Substitutions in an antibody Fv against a DUF6876 family protein

The site on this DUF6876 family protein from Bacteroidota poses a mixed chemical problem. Aromatic and aliphatic side chains lie among charged groups, glycine-containing loops and the end of the chain, so an antibody must cover nonpolar surface without stranding polar atoms. All structures here are predicted, and every verdict on binding is computed from them, not measured.

Target sequence: METTLSPQEIRENLAQFHGTENFYKHPLCNVIWTDGAQYVIDSCNAHWLVSDVSIQCDALKDKSEFIKVQLSCENEKGTLEYTNGNGKLLHVHEYRYTDFPLDVIAFYYTNGTLLLPSEY

Starting Fv: VH: EVQLVESGGGLVQPGGSLRLSCAASGFTYKVNTFHWVRQAPGKGLEWVASINIYVNKTYYADSVKGRFTISADTSKNTAYLQMNSLRAEDTAVYYCARRAADAYTANDYFAYWGQGTLVTVSS VL: DIQMTQSPSSLSASVGDRVTITCRASQSTTNYVAWYQQKPGKAPKLLIYSNNKLQSGVPSRFSGSRSGTDFTLTISSLQPEDFATYYCQQDNPPYFTFGQGTKVEIK

A model of the two together, with the target as the first chain:
């Protein structure tokens, strides 16, 4: 019954997140995320992504006050890059297979909070 | 409809203090961050300070650290820049700016700018 | 930190000319660049974001591109209203870095 949103529809909806009313807590580490990050979970079936990013950012928090996270997808493979805000690479994770519906998505992490760049 | 309005600029002596305000209006959402960018006469743009209330962080350019304090009142969609120990080189037009970002490529840019308020630091 | 060096600092051009302005990053980066136009006495106006995306209401004669560490703003056919100062800006959260500016003047 549910119509799967196209990548274009998801991108249009992502543009509507300019801040957050709610915070959502990771069950295993001291990270919270925003309504925008939750929308990525729901629309992209991507709890795995937000969970992986949360755990890794928590592990990296002492290396940088601010972490930029970008997933790039091509040919059903994904590269997840963690940099500081000035482009210095902190960590890379490769997904050998992913069905993530967008070719790119980014998150910001700072002060225990994972959010979309549009919410920052 | 979207507006950022700066106020509080004026003439002040070196070592003095001044408080700038930035009132945001016309947004369809709660404004969560504010940025100050300044421009000295005949010079380029310089980012000064930022606040993000969702992550409870403030950030400052090295040129103003320890002298300037940014704060916000979310109930009024208003930010403030408290400027202390002012120097002649702080003379500039101070712009309030509101960032936007491409939600999925993480490019930060200033989509909205106020008209600016002039701060002159002179004996 | 990655430095952005904008060039030229000024140029003179005639209406109809093709104008190119460059910002160069000091090292390879995954970050993006935005471009602004500023006229005297006015606030900056966003032209281009994410290297090459045109802001709504900006004429199509403006374009942006990237090649390696060089980020470029191009005006394909300069118009009288395009005489202004142009700035690049790198996103480097939680900080922001502007280029030094390029003044485009009538020849």
């Amino acid at each position: 019954m549910e119509t799967t949103l196209s990548p274009q529809e998801i991108r249009e909806n992502l543009a509507q997140f300019h801040g957050t009313e709610n915070f959502y807590k990771h069950p295993l580490c001291n990270v919270i995320w925003t309504d925008g990050a939750q929308y990525v979970i729901d629309s992209c079936n991507a709890h795995w992504l937000v969970s992986d990013v949360s755990i890794q950012c928590d592990a990296l928090k002492d290396k940088s006050e601010f972490i930029k996270v970008q997933l790039s997808c091509e040919n059903e493979k994904g590269t997840l890059e963690y940099t500081n805000g000035n482009g210095k690479l902190l960590h890379v994770h490769e997904y050998r297979y992913t069905d993530f519906p967008l070719d790119v998505i980014a998150f910001y992490y700072t002060n225990g909070t994972l959010l979309l760049p549009s919410e920052y | 409809e979207v507006q950022l309005v700066e106020s509080g600029g004026g003439l002040v002596q070196p070592g003095g203090s001044l408080r700038l305000s930035c009132a945001a209006s016309g947004f369809t959402y709660k404004v969560n961050t504010f940025h100050w960018v300044r421009q000295a006469p005949g010079k380029g743009l310089e980012w000064v300070a930022s606040i993000n209330i969702y992550v409870n962080k403030t950030y400052y350019a090295d040129s103003v650290k320890g002298r300037f304090t940014i704060s916000a009142d979310t109930s009024k969609n208003t930010a403030y820049l408290q400027m202390n120990s002012l120097r002649a080189e702080d003379t500039a037009v101070y712009y309030c700016a509101r960032r936007a970002a491409d939600a999925y490529t993480a490019n930060d840019y200033f989509a909205y700018w106020g008209q600016g308020t002039l701060v002159t630091v002179s004996s | 930190d990655i430095q952005m060096t904008q060039s030229p600092s000024s140029l003179s051009a005639s209406v109809g000319d093709r104008v190119t302005i460059t910002c160069r990053a000091s090292q390879s980066t995954t970050n993006y660049v935005a471009w602004y136009q500023q006229k005297p006495g006015k606030a900056p106006k966003l032209l281009i974001y994410s290297n090459n995306k045109l802001q709504s209401g900006v004429p199509s004669r403006f374009s942006g591109s990237r090649s390696g560490t060089d980020f470029t703003l191009t005006i394909s056919s300069l118009q009288p209203e395009d005489f202004a100062t142009y700035y690049c800006q790198q996103d480097n959260p939680p900080y922001f870095t502007f280029g030094q500016g390029t003044k485009v003047e009538i020849k």

Numbering runs sequentially along each chain, not by an antibody scheme, and antibody residues are called heavy or light. Each trial makes one substitution in the baseline, the best design so far.

Trial 1. Heavy Y104F removes the hydroxyl from a CDR-H3 tyrosine that rests against target R11 and V104. With this variant, binding is expected to stay about level with the baseline. The phenylalanine keeps both contacts and adds target L14 and I105. The hydroxyl seems dispensable in these largely nonpolar surroundings, but the wider contact brings no clear benefit, and tyrosine stays.

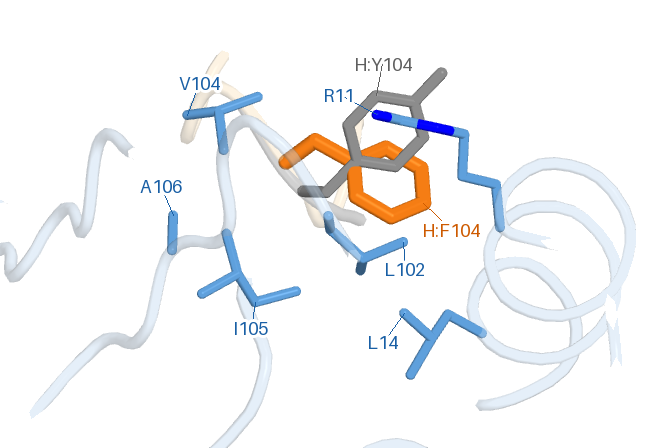
Heavy Y104F, with the old side chain in gray, the new one in orange and target residues, including R11, L14, V104 and I105, in blue. The close-ups each come from a single predicted structure, whose polar contacts are dashed; a bond that most other predictions lack is treated as absent in the text.

Trial 2. Heavy R98M puts an uncharged side chain at the base of CDR-H3, where the arginine only grazes target H18 and Y120. The predicted takeaway is that binding deteriorates sharply. The variant cannot be placed reliably on the target, so its contacts are unknown. Arginine here often braces the loop, which could explain why it matters despite touching so little. It is retained.

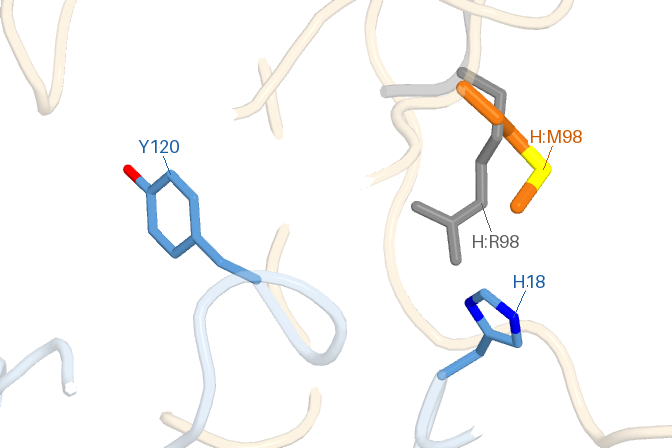
Heavy R98M with target H18 and Y120.

Trial 3. Heavy Y29L replaces the CDR-H1 ring that lies against target H18. The computed outcome is a loss of binding. Leucine leaves H18 and only brushes target G19 and E21, suggesting that the longer, flatter tyrosine is better suited to meeting the histidine. The baseline is unchanged.

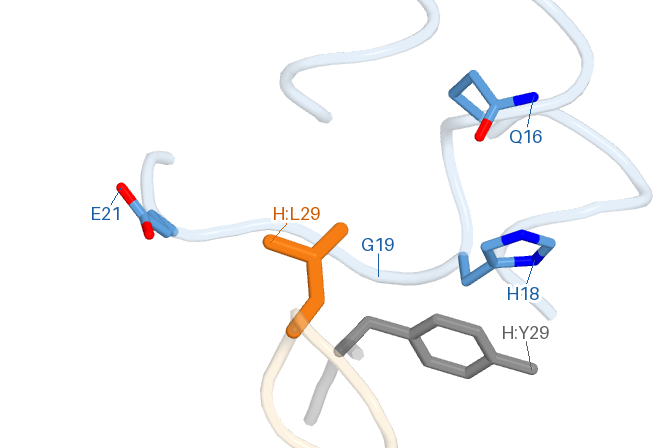
Heavy Y29L with target Q16, H18, G19 and E21.

Trial 4. Heavy D102G removes a CDR-H3 side chain that makes only glancing contact with target P117. Once it is introduced, the antibody is predicted to bind more weakly. Glycine just reaches target A15. Heavy Y104 gains contact with target L14 and a hydrogen bond to the V104 backbone, but heavy R99 and A101 lose their packing against target Y120 and P117, respectively. The aspartate may help set the loop's shape, and it stays.

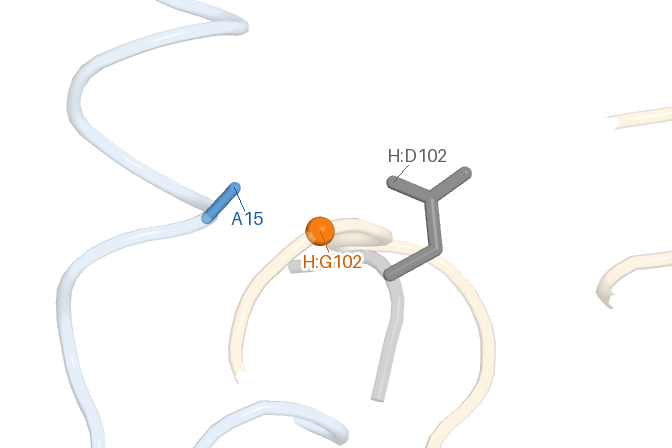
Heavy D102G with target A15, the old binder being laid onto the new pose.

Trial 5. Heavy Y59R brings a positive charge to a CDR-H2 position that skims target E65, T110 and Y120. The predicted effect is to reduce affinity, and the substitution is dropped. Arginine does form a salt bridge with target E65, so the contacts alone do not explain the result. Heavy K57 already pairs with that glutamate, and a second charge may not repay the loss of the ring.

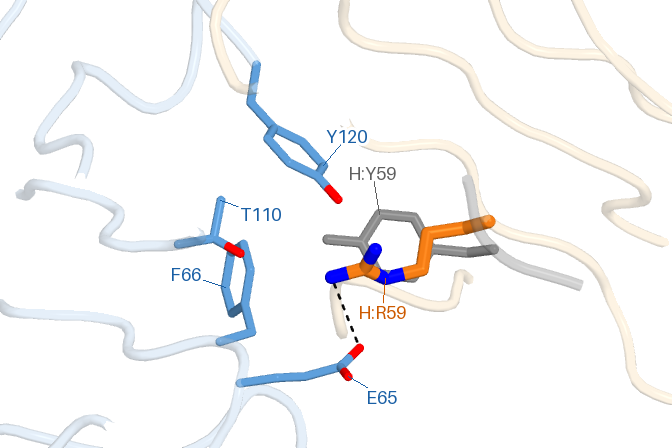
Heavy Y59R with target E65, F66, T110 and Y120.

Trial 6. Heavy T105S trims a methyl group from a CDR-H3 residue on the fringe of target Q70. Relative to the baseline, the modelled interaction is neither stronger nor weaker. Serine lightly touches target Q70 and A106, and heavy Y104 gains a backbone hydrogen bond with target A106. The methyl apparently contributes little, and the baseline stands.

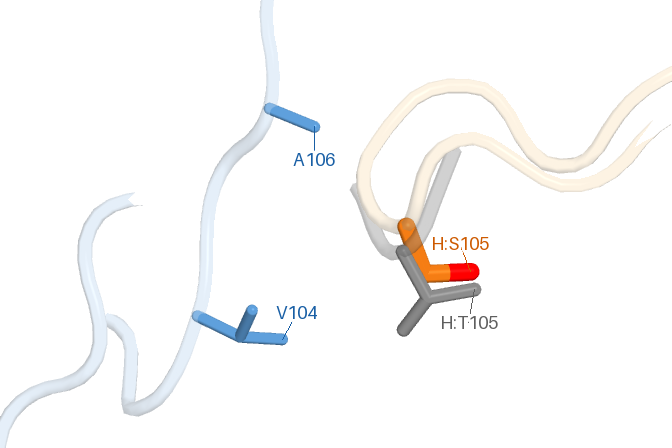
Heavy T105S with target V104 and A106.

Trial 7. Light Y32R changes a CDR-L1 residue that has no consistent contact with the target. Binding is expected to remain about the same. Arginine just reaches target Q70, light N31 settles against target N86, and heavy Y104 again bonds to the backbone of target A106. The position is probably too peripheral for either side chain to matter much, and tyrosine is kept.

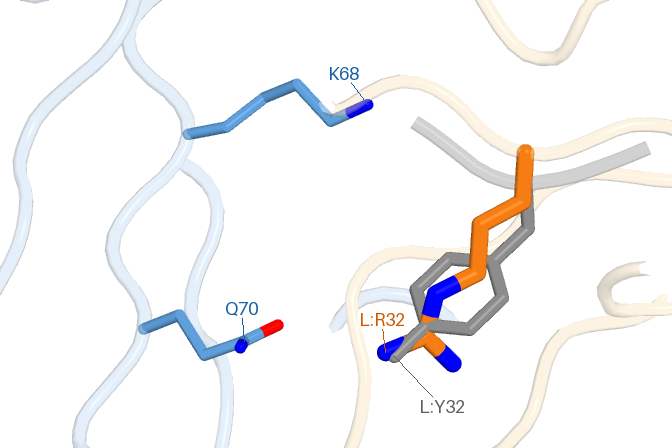
Light Y32R with target K68 and Q70.

Trial 8. Heavy R99G removes a CDR-H3 arginine that hydrogen-bonds to the backbone of target P117 and Y120 and lies against the latter. The takeaway from the prediction is a steep decline in binding. Glycine makes no lasting contact with the target. A positive hydrogen-bond donor plausibly suits the oxygen atoms at the target's C-terminus, so the arginine remains.

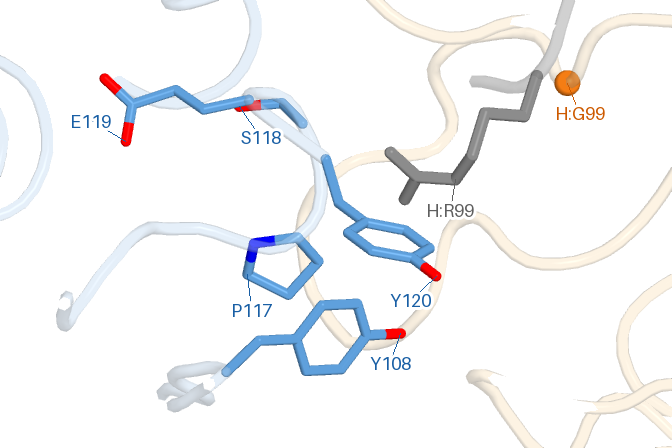
Heavy R99G with target Y108 and P117 through Y120.

Trial 9. Heavy R99A shortens the same arginine, the partner of target P117 and Y120, to a methyl group. The modelled outcome is a loss of binding, though a smaller one than with glycine. Alanine also fails to engage the target. Both variants probably miss the arginine's interactions, and glycine may loosen the loop as well. Neither is carried forward.

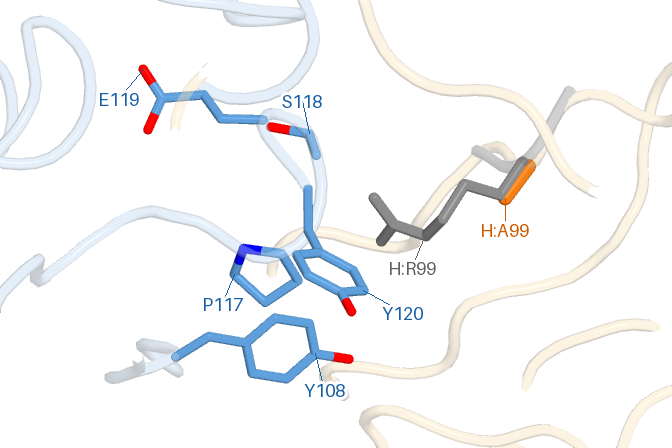
Heavy R99A with target Y108 and P117 through Y120.

Trial 10. Heavy N56Y places a ring in CDR-H2 where asparagine only brushes target N111. With it, the antibody is predicted to be neither a tighter nor a weaker binder. Tyrosine touches N111 just as lightly, while heavy T105 meets target V104 and the backbone bond from heavy Y104 to target A106 reappears. The extra bulk seems to find nothing to cover, and asparagine stays.

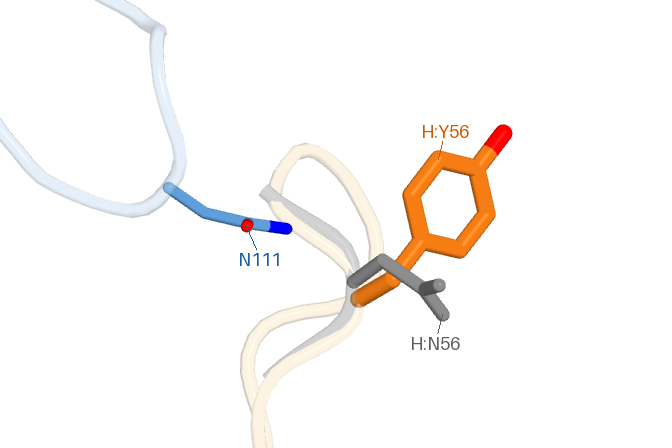
Heavy N56Y with target N111.

Trial 11. Heavy Y104L makes the residue beside target R11 and V104 aliphatic. The prediction classes it as affinity-neutral, and the baseline holds. Leucine keeps R11, loses V104 and forms the backbone bond with target A106, while heavy T33 loses contact with target Y120. Since tyrosine, phenylalanine and leucine perform alike, this spot appears to accept various large hydrophobic groups.

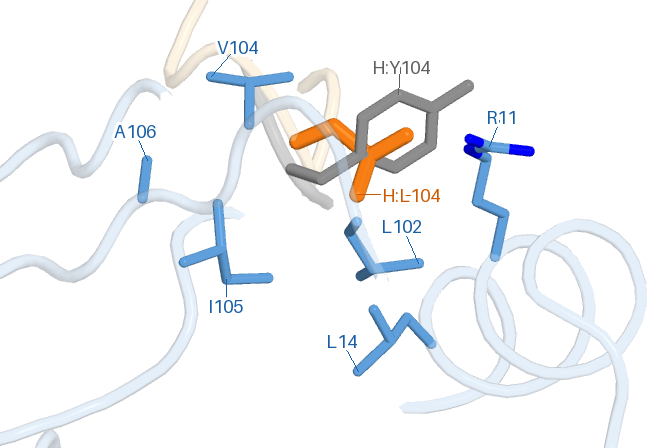
Heavy Y104L with target residues including R11, L14, V104 and A106.

Trial 12. Heavy Y54L alters a CDR-H2 tyrosine that covers target G19, T20 and F23 and hydrogen-bonds to the T20 backbone. Compared with the baseline, the interaction is computed to be stronger. Leucine covers the same residues without the hydrogen bond, and heavy T33 loses contact with target Y120. The contacts do not show why this helps, though a compact nonpolar group may sit more easily beside F23. This variant becomes the baseline.

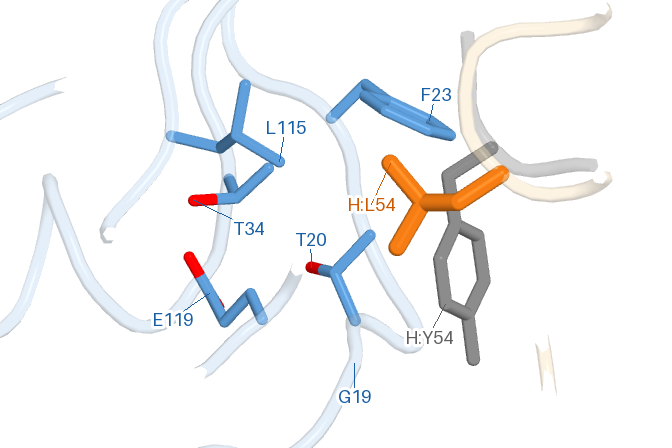
Heavy Y54L with target residues including G19, T20, F23 and E119.

Trial 13. Light P93L replaces a CDR-L3 proline that, in the current baseline, touches target F66, K68 and G85. Binding is expected to increase. Leucine keeps those contacts, adds target Y108 and forms a backbone hydrogen bond with target G85. Light T29 and T30 gain bonds to the backbone of target N86 and G87, and heavy A103 to that of target A106, although heavy V55 leaves target L115. Leucine probably helps through both its reach and the backbone NH that proline lacks. It joins heavy Y54L in the baseline.

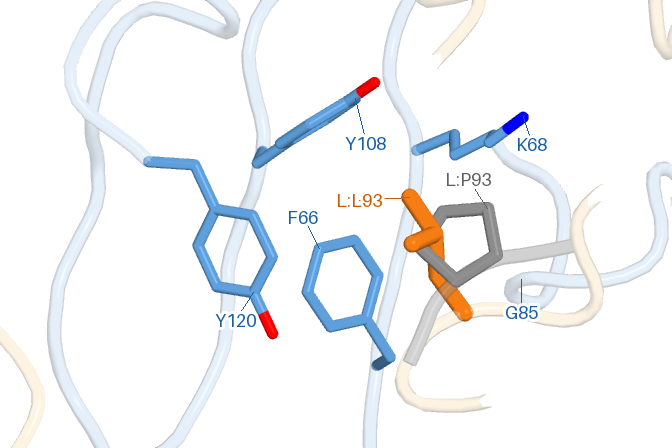
Light P93L with target F66, K68, G85, Y108 and Y120.

Trial 14. Heavy A106L enlarges a CDR-H3 alanine that touches target Y108 and hydrogen-bonds through its backbone to target K68 and Y108. The predicted takeaway is that binding improves. Leucine gives up those bonds but spreads across target K68, Q70, A106 and Y108. Heavy A103 and Y104 reach target L14, and heavy Y104 bonds to the backbone of target A106, while heavy R99 loses its hold on target P117 and Y120. Fuller coverage of the strands appears to outweigh the lost bonds, and the substitution is added to the baseline.

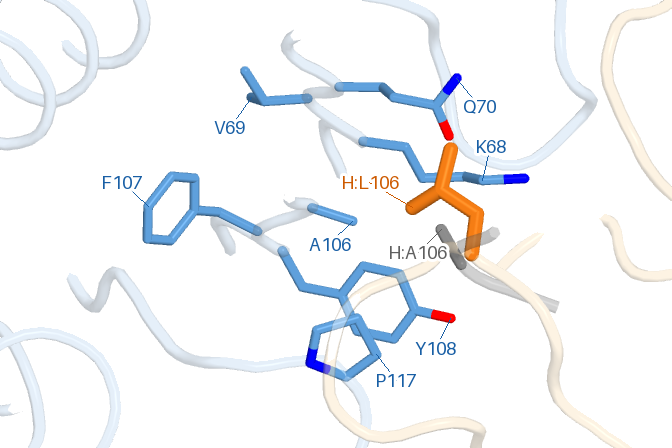
Heavy A106L with target residues including K68, Q70, A106 and Y108.

Trial 15. Heavy L106P turns the leucine spanning target K68, Q70, A106 and Y108 into proline. The computed outcome is weaker binding. Proline loses Q70 but regains a backbone bond to target K68, and the heavy R99 contacts return. However, heavy A103 leaves target L14, and heavy Y104 and light D91 lose their backbone bonds to target A106 and N86, respectively. Like alanine, proline is probably too short to cover this surface, so leucine stays.

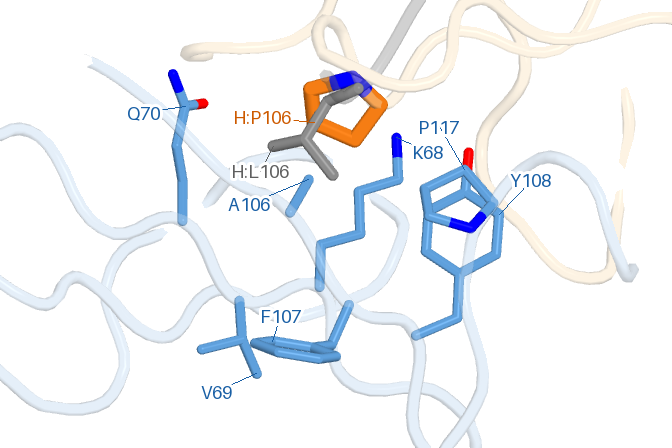
Heavy L106P with target residues including K68, Q70, A106 and Y108.

Trial 16. Light Y95N shortens a CDR-L3 residue that hydrogen-bonds to target E65 in the baseline. Once it is made, the antibody becomes a weaker binder in the model. Asparagine has no dependable target contact. Heavy K57 recovers its salt bridge with target E65, but heavy Y104 loses target L14 and A106, and light D91 loses its bond to target N86. Tyrosine likely supplies needed reach and may support the neighboring loops, so it is kept.

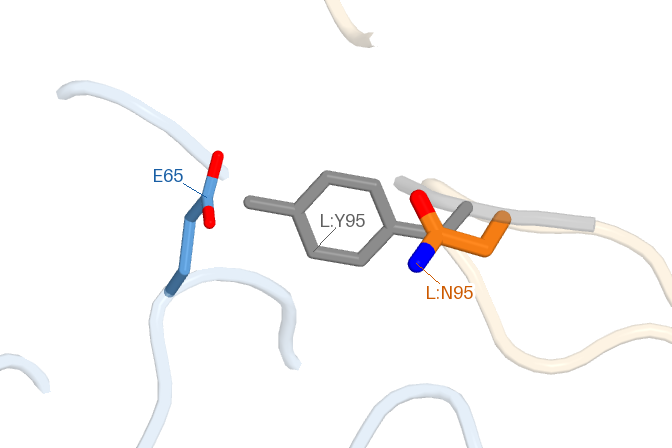
Light Y95N with target E65.

Trial 17. Heavy D102W puts a large ring in place of the aspartate at the edge of target P117. The substitution is predicted to be affinity-reducing and is set aside. Tryptophan merely skims target P117 and S118, and light N31 loses a hydrogen bond to the backbone of target G87. These small changes explain little. With glycine also unfavorable, the aspartate may serve the loop itself more than any direct contact.

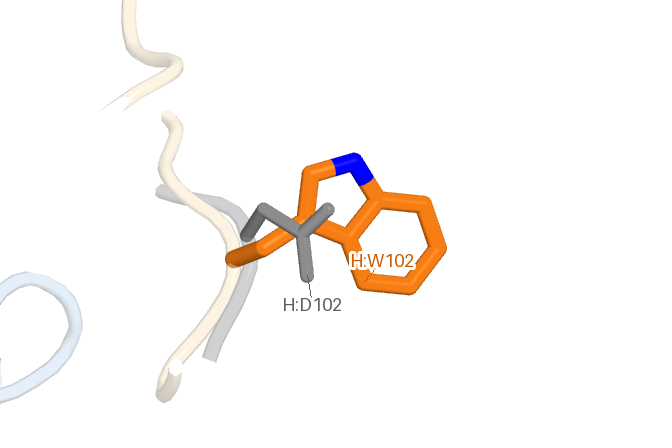
Heavy D102W, with no target residue close enough to be drawn.

The best design is the one from trial 14, carrying heavy Y54L, heavy A106L and light P93L. It is predicted to bind far better than the starting Fv, and its interface is modelled with confidence.

Final Fv: VH: EVQLVESGGGLVQPGGSLRLSCAASGFTYKVNTFHWVRQAPGKGLEWVASINILVNKTYYADSVKGRFTISADTSKNTAYLQMNSLRAEDTAVYYCARRAADAYTLNDYFAYWGQGTLVTVSS VL: DIQMTQSPSSLSASVGDRVTITCRASQSTTNYVAWYQQKPGKAPKLLIYSNNKLQSGVPSRFSGSRSGTDFTLTISSLQPEDFATYYCQQDNLPYFTFGQGTKVEIK

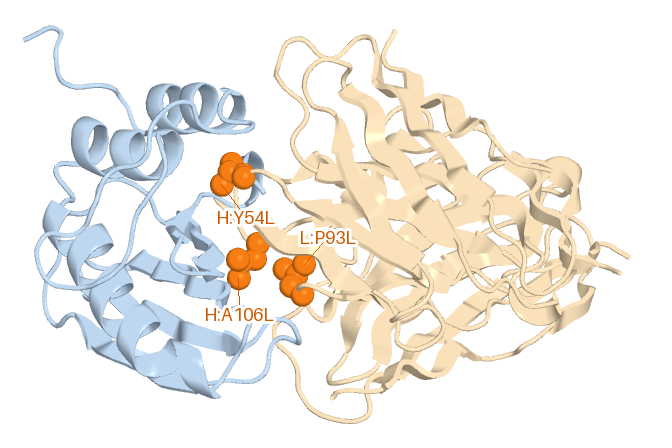
The final complex, with the target in pale blue, the binder in pale orange and the side chains that differ from the start as orange spheres.

The predictions favor leucine at three positions: heavy 54 against target G19, T20 and F23; light 93 against target F66, K68, G85 and Y108; and heavy 106 across target K68, Q70, A106 and Y108. Heavy 104 accepts any of the large hydrophobic residues tried near target R11, while tyrosine is preferred at heavy 29, beside target H18, and at light 95, reaching target E65. Around this packing, the final model has light residues 29 to 31 hydrogen-bonding to the backbone of the target's G85 to G87 loop, and heavy T33 and N52 to that of target Y120.

The predictions also favor keeping heavy R98, D102 and Y59, although they hardly touch the target. Heavy R99 is worth keeping too, with the caveat that it was tested only before heavy A106L displaced its contacts. They weigh against glycine at heavy 99 or 102, short side chains at heavy 106, and an extra positive charge at heavy 59. Added bulk or charge at the rim, as at heavy 56 and light 32, brings no predicted gain.